# Designing a minibinder against a Cantharellales peroxiredoxin

The target was a thioredoxin-dependent peroxiredoxin from Cantharellales.

Target sequence: MPHELIGKKAPSFSLTSSNDETYTVTPGETGGKPLAIFFFPKAGTPVCTKEACSFRDSLSDNEAYSGSGVTVIGISADTPKKLKPWVEENKLPYPVLSDADRKVRKDLYKTSSGLLGLIDGRYTFFVDAKGIVRGVEDSSLRASAHINFVDKWLETVKSESK

Starting minibinder: DELYELAKNLTREEFVETIQIAFDLSEEKAEALYDYTVEEAEEDGESESDMIVEALFEIVKYRYPDESPDEISRKLVVLNKKVYKKLHQ

Structure prediction before any mutation:
């Protein structure tokens, strides 16, 4: 079943970042730039770290990412205190936000659990410059699937503007 | 380290019984988890044993956030050795 948000305006929200600062996400008000919002289960796991670092590397080394000006945002239920050392150790250059009560992932973004209910779901939402959710990737274990999913959508929206 | 080496020879039956005990899962759920993990490894072109270990650490960190990964890894290795012995005795 396709995710219910596909084709709809992505919800706006505010969360506390790993640096204890309020970060507000307003889809469609991004200066003509797309958003890649990825929800991950838990800072410090091998898959979450691989995923986060791959987004980091793609922002510098992948022309689709760097050329588009895409904003990458990571979100988990970890507290800011738990997120901060993980973000610093891995030198993540994008906001990583704390959804400790899981309201953003559950109530707004309608994500499910992952790995047959054993963890929070791993979800990436691609949001175009108009604020519309264009696709959702939900592989629980394949970090590469999430990075490639965003790459594909960046190429797609680029060709749409031609 | 030791868990990665163990996983290289881990059978479906050994995995299923080990995680049933470790995570208090039904056999059906443990079987589904194994099958999902193997399918994801094939889709990604990654080794089955590496993805099995990654899946275990994802679950461990989520379910037991206060235990160190090294402690959990050692407990899983010990448990799997007991399971292996049982299944081959």
């Amino acid at each position: 079943m396709p995710h219910e948000l596909i084709g709809k305006k992505a919800p706006s929200f505010s969360l506390t970042s790993s640096n204890d600062e309020t970060y507000t996400v307003t889809p469609g008000e991004t200066g003509g730039k797309p958003l890649a919002i990825f929800f991950f289960p838990k800072a410090g796991t091998p898959v979450c770290t691989k995923e986060a670092c791959s987004f980091r590397d793609s922002l510098s080394d992948n022309e689709a990412y760097s050329g588009s000006g895409v904003t990458v945002i990571g979100i988990s239920a970890d507290t800011p205190k738990k997120l901060k050392p993980w973000v610093e150790e891995n030198k993540l250059p994008y906001p990583v936000l704390s959804d400790a009560d899981r309201k953003v992932r559950k109530d707004l973004y309608k994500t499910s659990s992952g790995l047959l209910g054993l963890i929070d779901g791993r979800y990436t939402f691609f949001v175009d410059a108009k604020g519309i959710v264009r696709g959702v990737e939900d592989s629980s274990l394949r970090a590469s699937a999430h990075i490639n999913f965003v790459d594909k959508w960046l190429e797609t929206v680029k060709s749409e503007s031609k | 380290d030791e868990l990665y080496e163990l996983a290289k020879n881990l059978t479906r039956e050994e995995f299923v019984e080990t995680i049933q005990i470790a995570f208090d899962l039904s056999e059906e759920k443990a079987e589904a988890l194994y099958d999902y993990t193997v399918e994801e490894a094939e889709e990604d072109g990654e080794s089955e044993s590496d993805m099995i270990v990654e899946a275990l650490f994802e679950i461990v960190k989520y379910r037991y956030p206060d235990e160190s990964p090294d402690e959990i890894s050692r407990k899983l290795v010990v448990l799997n050795k007991k399971v292996y012995k049982k299944l081959h005795q």

All structures and outcomes here were computed rather than measured, and real binding may differ.

## Around the target's Arg142 and Asp120

We began with D44Y and E46I, and predicted binding strength seemed lower than for the baseline, our starting sequence. The binder's Asp44 had hydrogen-bonded to the target's Ser144, and its Glu46 had formed a salt bridge with Lys50. Both replacements lay against the target's Arg142, with the tyrosine also reaching Ala145, but those polar links were gone. Removing two acids beside a basic surface may have been the cost.

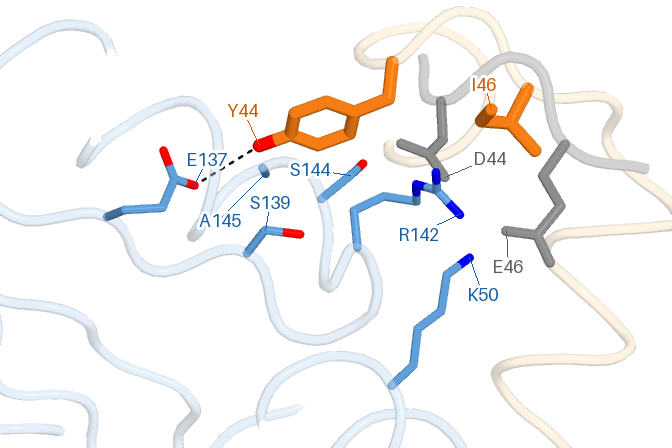
D44Y and E46I near the target's Lys50, Arg142 and Ser144, with old side chains gray, new ones orange and target residues blue. Only one of the repeated predictions is pictured each time, with dashes for its possible hydrogen bonds; some don't hold up in repeat predictions, and the text doesn't count them.

Given E43Y and Y62K, the next design was expected to fall far short of the baseline. The binder's Glu43 had rested on the target's Arg142, while Tyr62 had covered Leu118, Ile119 and Asp120 and hydrogen-bonded to that aspartate. The model could no longer place the binder reliably, so we could blame neither mutation alone.

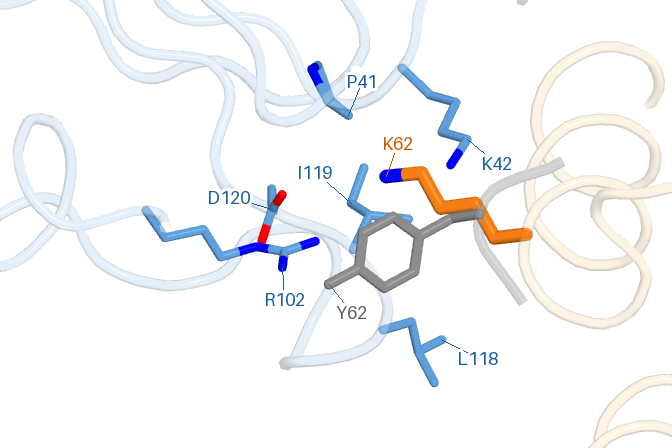
Y62K laid onto the earlier design's pose, near the target's Leu118, Ile119 and Asp120.

Y62S came out as a probably neutral change in predicted binding. The small serine only grazed the target's Lys42, Leu118 and Ile119, and the hydrogen bond to Asp120 disappeared. For all its contacts, then, the binder's tyrosine seemed dispensable.

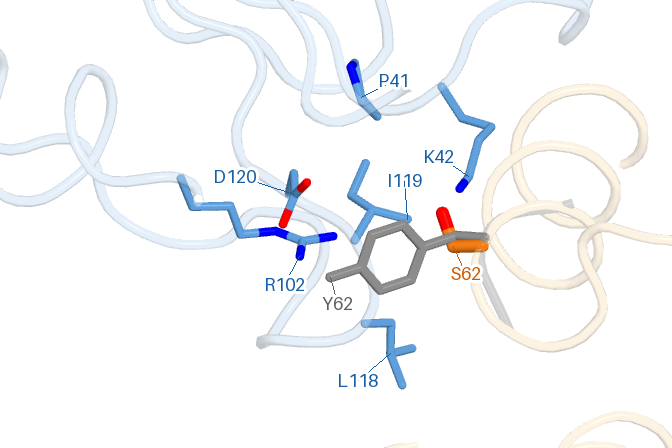
Y62S beside the target's Lys42, Leu118, Ile119 and Asp120.

In this model, I59F with Y62W appeared to leave the binder much worse at binding, with no dependable placement. Ile59, on the binder's helix 4, had nestled against the target's Leu115 and Leu118. Two enlarged side chains on neighboring turns may have crowded that hydrophobic patch, though either could have been responsible.

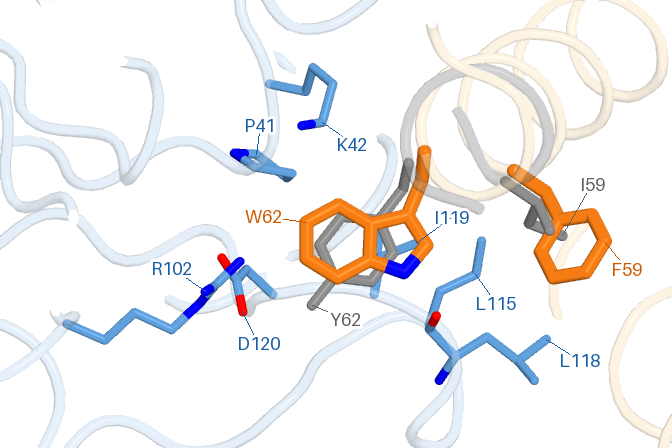
I59F and Y62W near the target's Leu115, Leu118, Ile119 and Asp120.

## The binder's helix 3 and its nearby loops

The prediction for Y36L with P65W was a large loss. The binder's Tyr36 had spanned the target's Leu115, Ser140 and Leu141 and hydrogen-bonded to the Ser140 backbone, which a leucine side chain cannot do. Pro65, in the loop after helix 4, had only skimmed the target's Lys42 and Lys82. This design had no trustworthy pose to inspect.

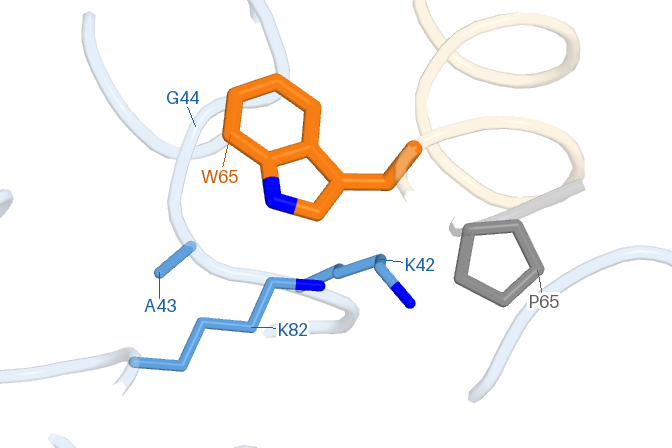
P65W near the target's Lys42 and Lys82.

P65W on its own was predicted to make the binder bind far worse. Yet the tryptophan lay against the target's Lys42 and Lys82, and the binder's Glu43 gained a salt bridge with Arg142. The contacts did not explain the drop; perhaps the loop depended on proline's rigidity. It also meant that the previous design told us little about Y36L.

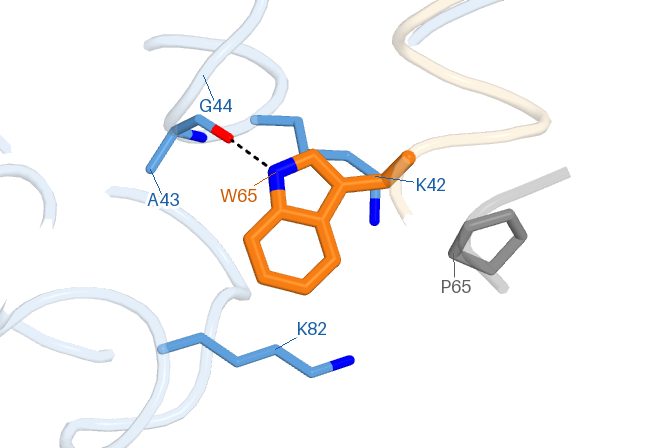
P65W with the target's Lys42, Ala43, Gly44 and Lys82.

With E43K and S47K, computed binding strength seemed higher than for the baseline. The binder's Lys43 stayed against the target's Arg142, now pairing like charges, and position 47 had no lasting contact before or after. That hardly sounded helpful. The neighboring Asp44 did gain a salt bridge with Arg142, which may have contributed, but the cause remained uncertain. We carried both mutations into the new baseline.

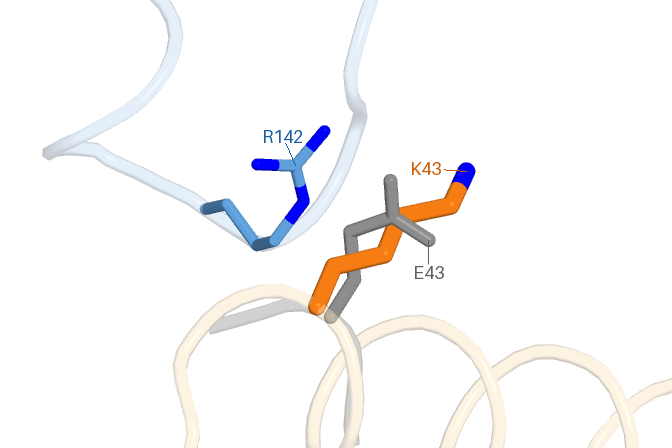
E43K beside the target's Arg142.

Given Y36W and E58M, the design was expected to trail this baseline badly, and it found no reliable position on the target. The binder's Glu58 had hydrogen-bonded to the target's Thr45 and the backbone of Val47, and formed a salt bridge with Arg122. Methionine could replace none of those links. But the bulkier ring at position 36 might also have been at fault.

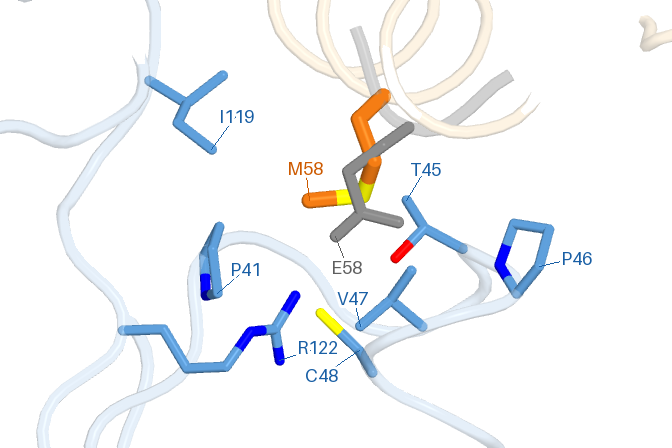
E58M near the target's Thr45, Val47 and Arg122.

## Along the binder's helix 4

Y62S, now on the updated baseline, was again predicted to be about neutral. The binder's tyrosine had touched the target's Pro41, Lys42, Ile119 and Asp120, whereas serine kept only Ile119. Once more, the hydrogen bond to Asp120 seemed to count for little. The baseline kept its tyrosine.

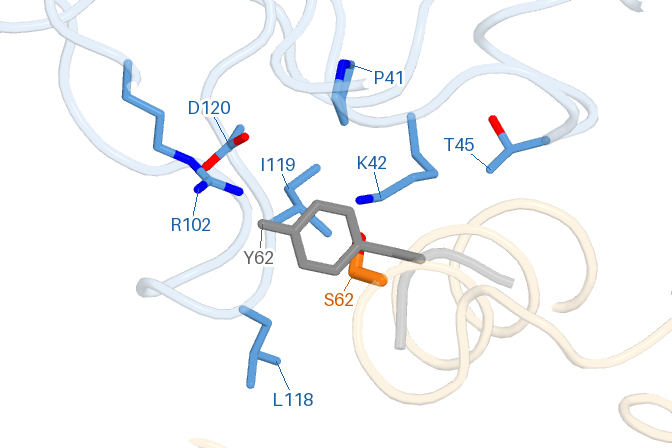
Y62S near the target's Pro41, Lys42, Ile119 and Asp120.

In the model, F57H appeared to leave the binder better at binding. Histidine sat against the target's Pro46 just as phenylalanine had, while the binder's Ala32 gained contact with Leu116, and its Glu54 with Val47. A smaller, more polar ring may have let the helices settle more closely. His57 joined the baseline.

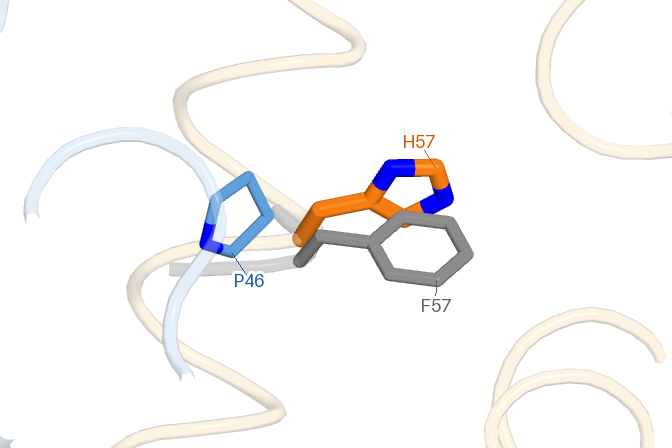
F57H beside the target's Pro46.

The computed verdict on K29R, A55M, R63Q and P69T together was a gain. The binder's Lys29 had by then only brushed the target's Leu116, whereas arginine lay against it and hydrogen-bonded to its backbone. Met55 kept alanine's contact with the target's Leu141 while offering more hydrophobic surface. The binder's position 63 remained marginal at Leu118, and position 69 made no steady contact. Arginine and methionine were plausible contributors, but neither was tested alone, and all four mutations entered the baseline.

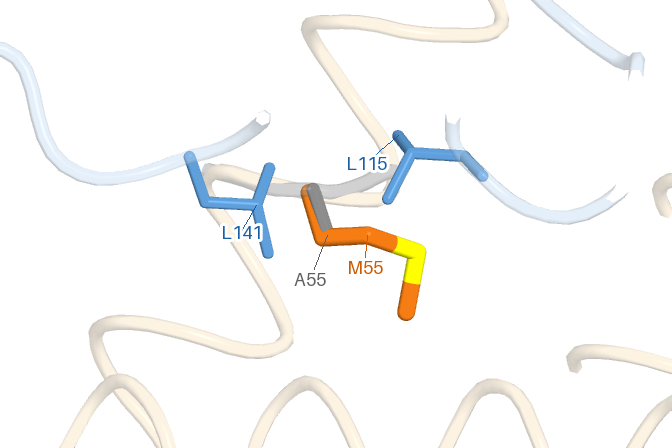
A55M near the target's Leu115 and Leu141.

P65K was predicted to make the binder bind worse. Proline now rested on the target's Lys42, which the new lysine scarcely reached, and the binder's Lys61 lost its contact with Pro46. New backbone hydrogen bonds involving the binder's Tyr62 and Gln63 apparently did not compensate. As with tryptophan, giving up proline may have loosened the loop.

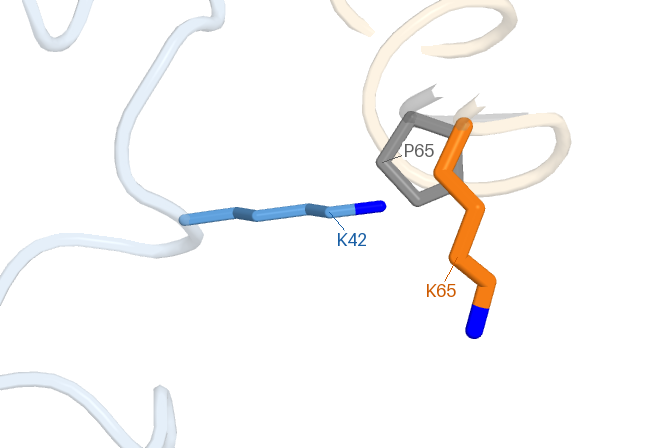
P65K beside the target's Lys42.

## Near the target's Leu116, Leu141 and Thr45

For N9K with A32K, predicted binding strength seemed level with the baseline. Position 9, on the binder's helix 1, had no persistent target contact, and position 32 only skirted the target's Leu116 as either alanine or lysine. The added charges apparently had little to engage.

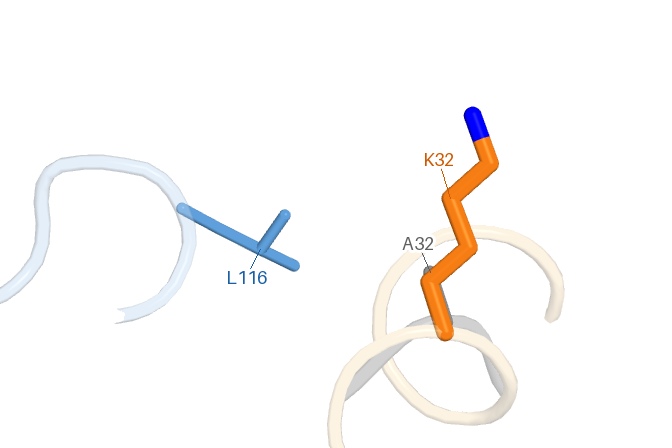
A32K near the target's Leu116.

Given Y36P, the design was expected to fall well below the baseline, and the model could not settle on a complex. Proline removed the ring that had bridged the target's Leu115 and Leu141, along with the hydrogen bond to Ser140. It also tends to break helices, so we could not separate lost contacts from damage to the binder's helix 3.

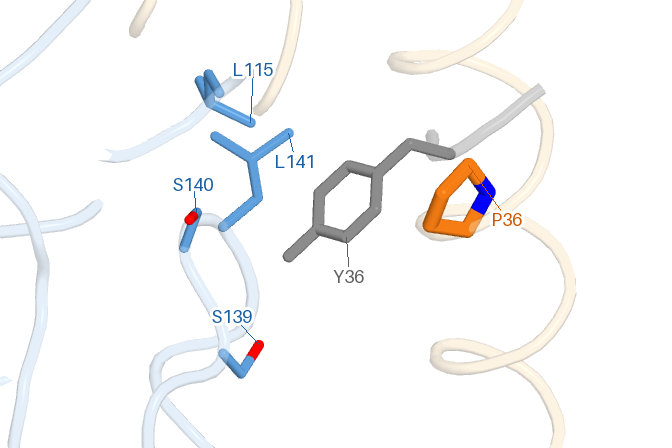
Y36P near the target's Leu115, Ser140 and Leu141.

K61Y was modelled as probably a worse binder. The binder's Lys61 had run along the target's Gly44, Thr45 and Pro46, but tyrosine touched only Thr45. A flexible chain seemed to follow this stretch better than a rigid ring.

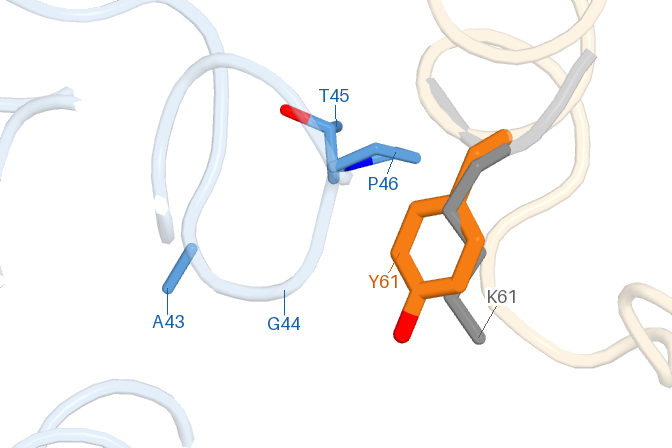
K61Y alongside the target's Gly44, Thr45 and Pro46.

In this model, N9K alone appeared to leave the binder no better or worse at binding. Neither asparagine nor lysine made steady contact with the target, consistent with the earlier paired mutation.

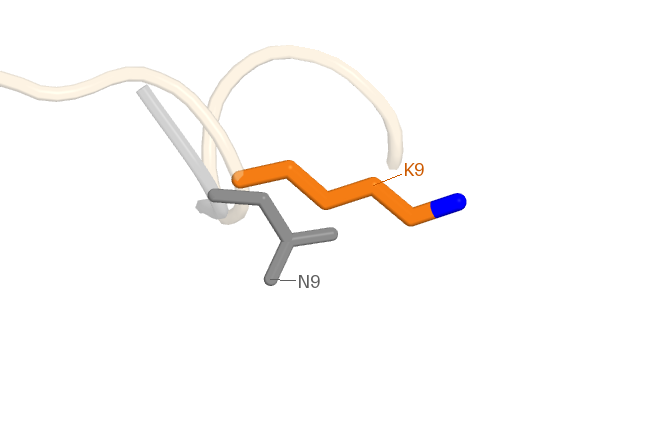
N9K, with no target residue close enough to be drawn.

The prediction for T37I was a large loss. The binder's Thr37 had sat against the target's Leu141, and isoleucine, although more hydrophobic, failed to hold that contact. The binder's Glu54 also lost its salt bridge with Lys50, and its Lys61 left Gly44. The larger side chain may have shifted how the helices sat.

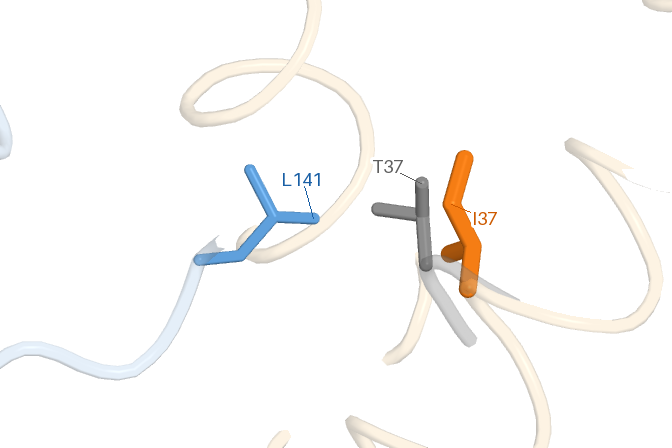
T37I near the target's Leu141.

## The interface as a whole

The best design carried K29R, E43K, S47K, A55M, F57H, R63Q and P69T. It was predicted to bind far better than the starting sequence, with a confidently modelled interface.

Final minibinder: DELYELAKNLTREEFVETIQIAFDLSEERAEALYDYTVEEAEKDGEKESDMIVEMLHEIVKYQYPDESTDEISRKLVVLNKKVYKKLHQ

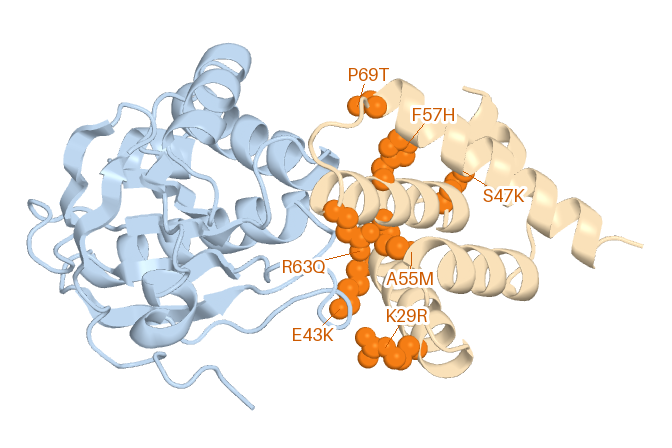
The final complex, with the target pale blue, the binder pale orange and side chains that differ from the start as orange spheres.

So what did this target want? The predictions favored hydrophobic cover for its Leu115, Leu118 and Leu141, supplied by the binder's Phe23, Leu33, Tyr36, Met51, Met55 and Ile59, with a small threonine at position 37. Around that core they favored acids facing the target's basic residues: the binder's Glu40 and Asp44 at Arg142, Glu54 at Lys50, and Glu58 at Arg122, where it also hydrogen-bonded to Thr45 and Val47. Most of these roles were inferred from contacts rather than isolated mutations.

At the binder's edges, the predictions favored histidine at 57, a flexible lysine at 61 and proline at 65, while Arg29 and Lys43 succeeded only in combinations. Position 62 tolerated serine, and position 9 tolerated lysine. They argued against replacing Pro65, putting isoleucine at 37 or tyrosine at 61, and, less conclusively, against removing the acids at 44, 46 and 58 or enlarging Ile59. Every design that altered Tyr36 lost its pose, so keeping that tyrosine looked prudent.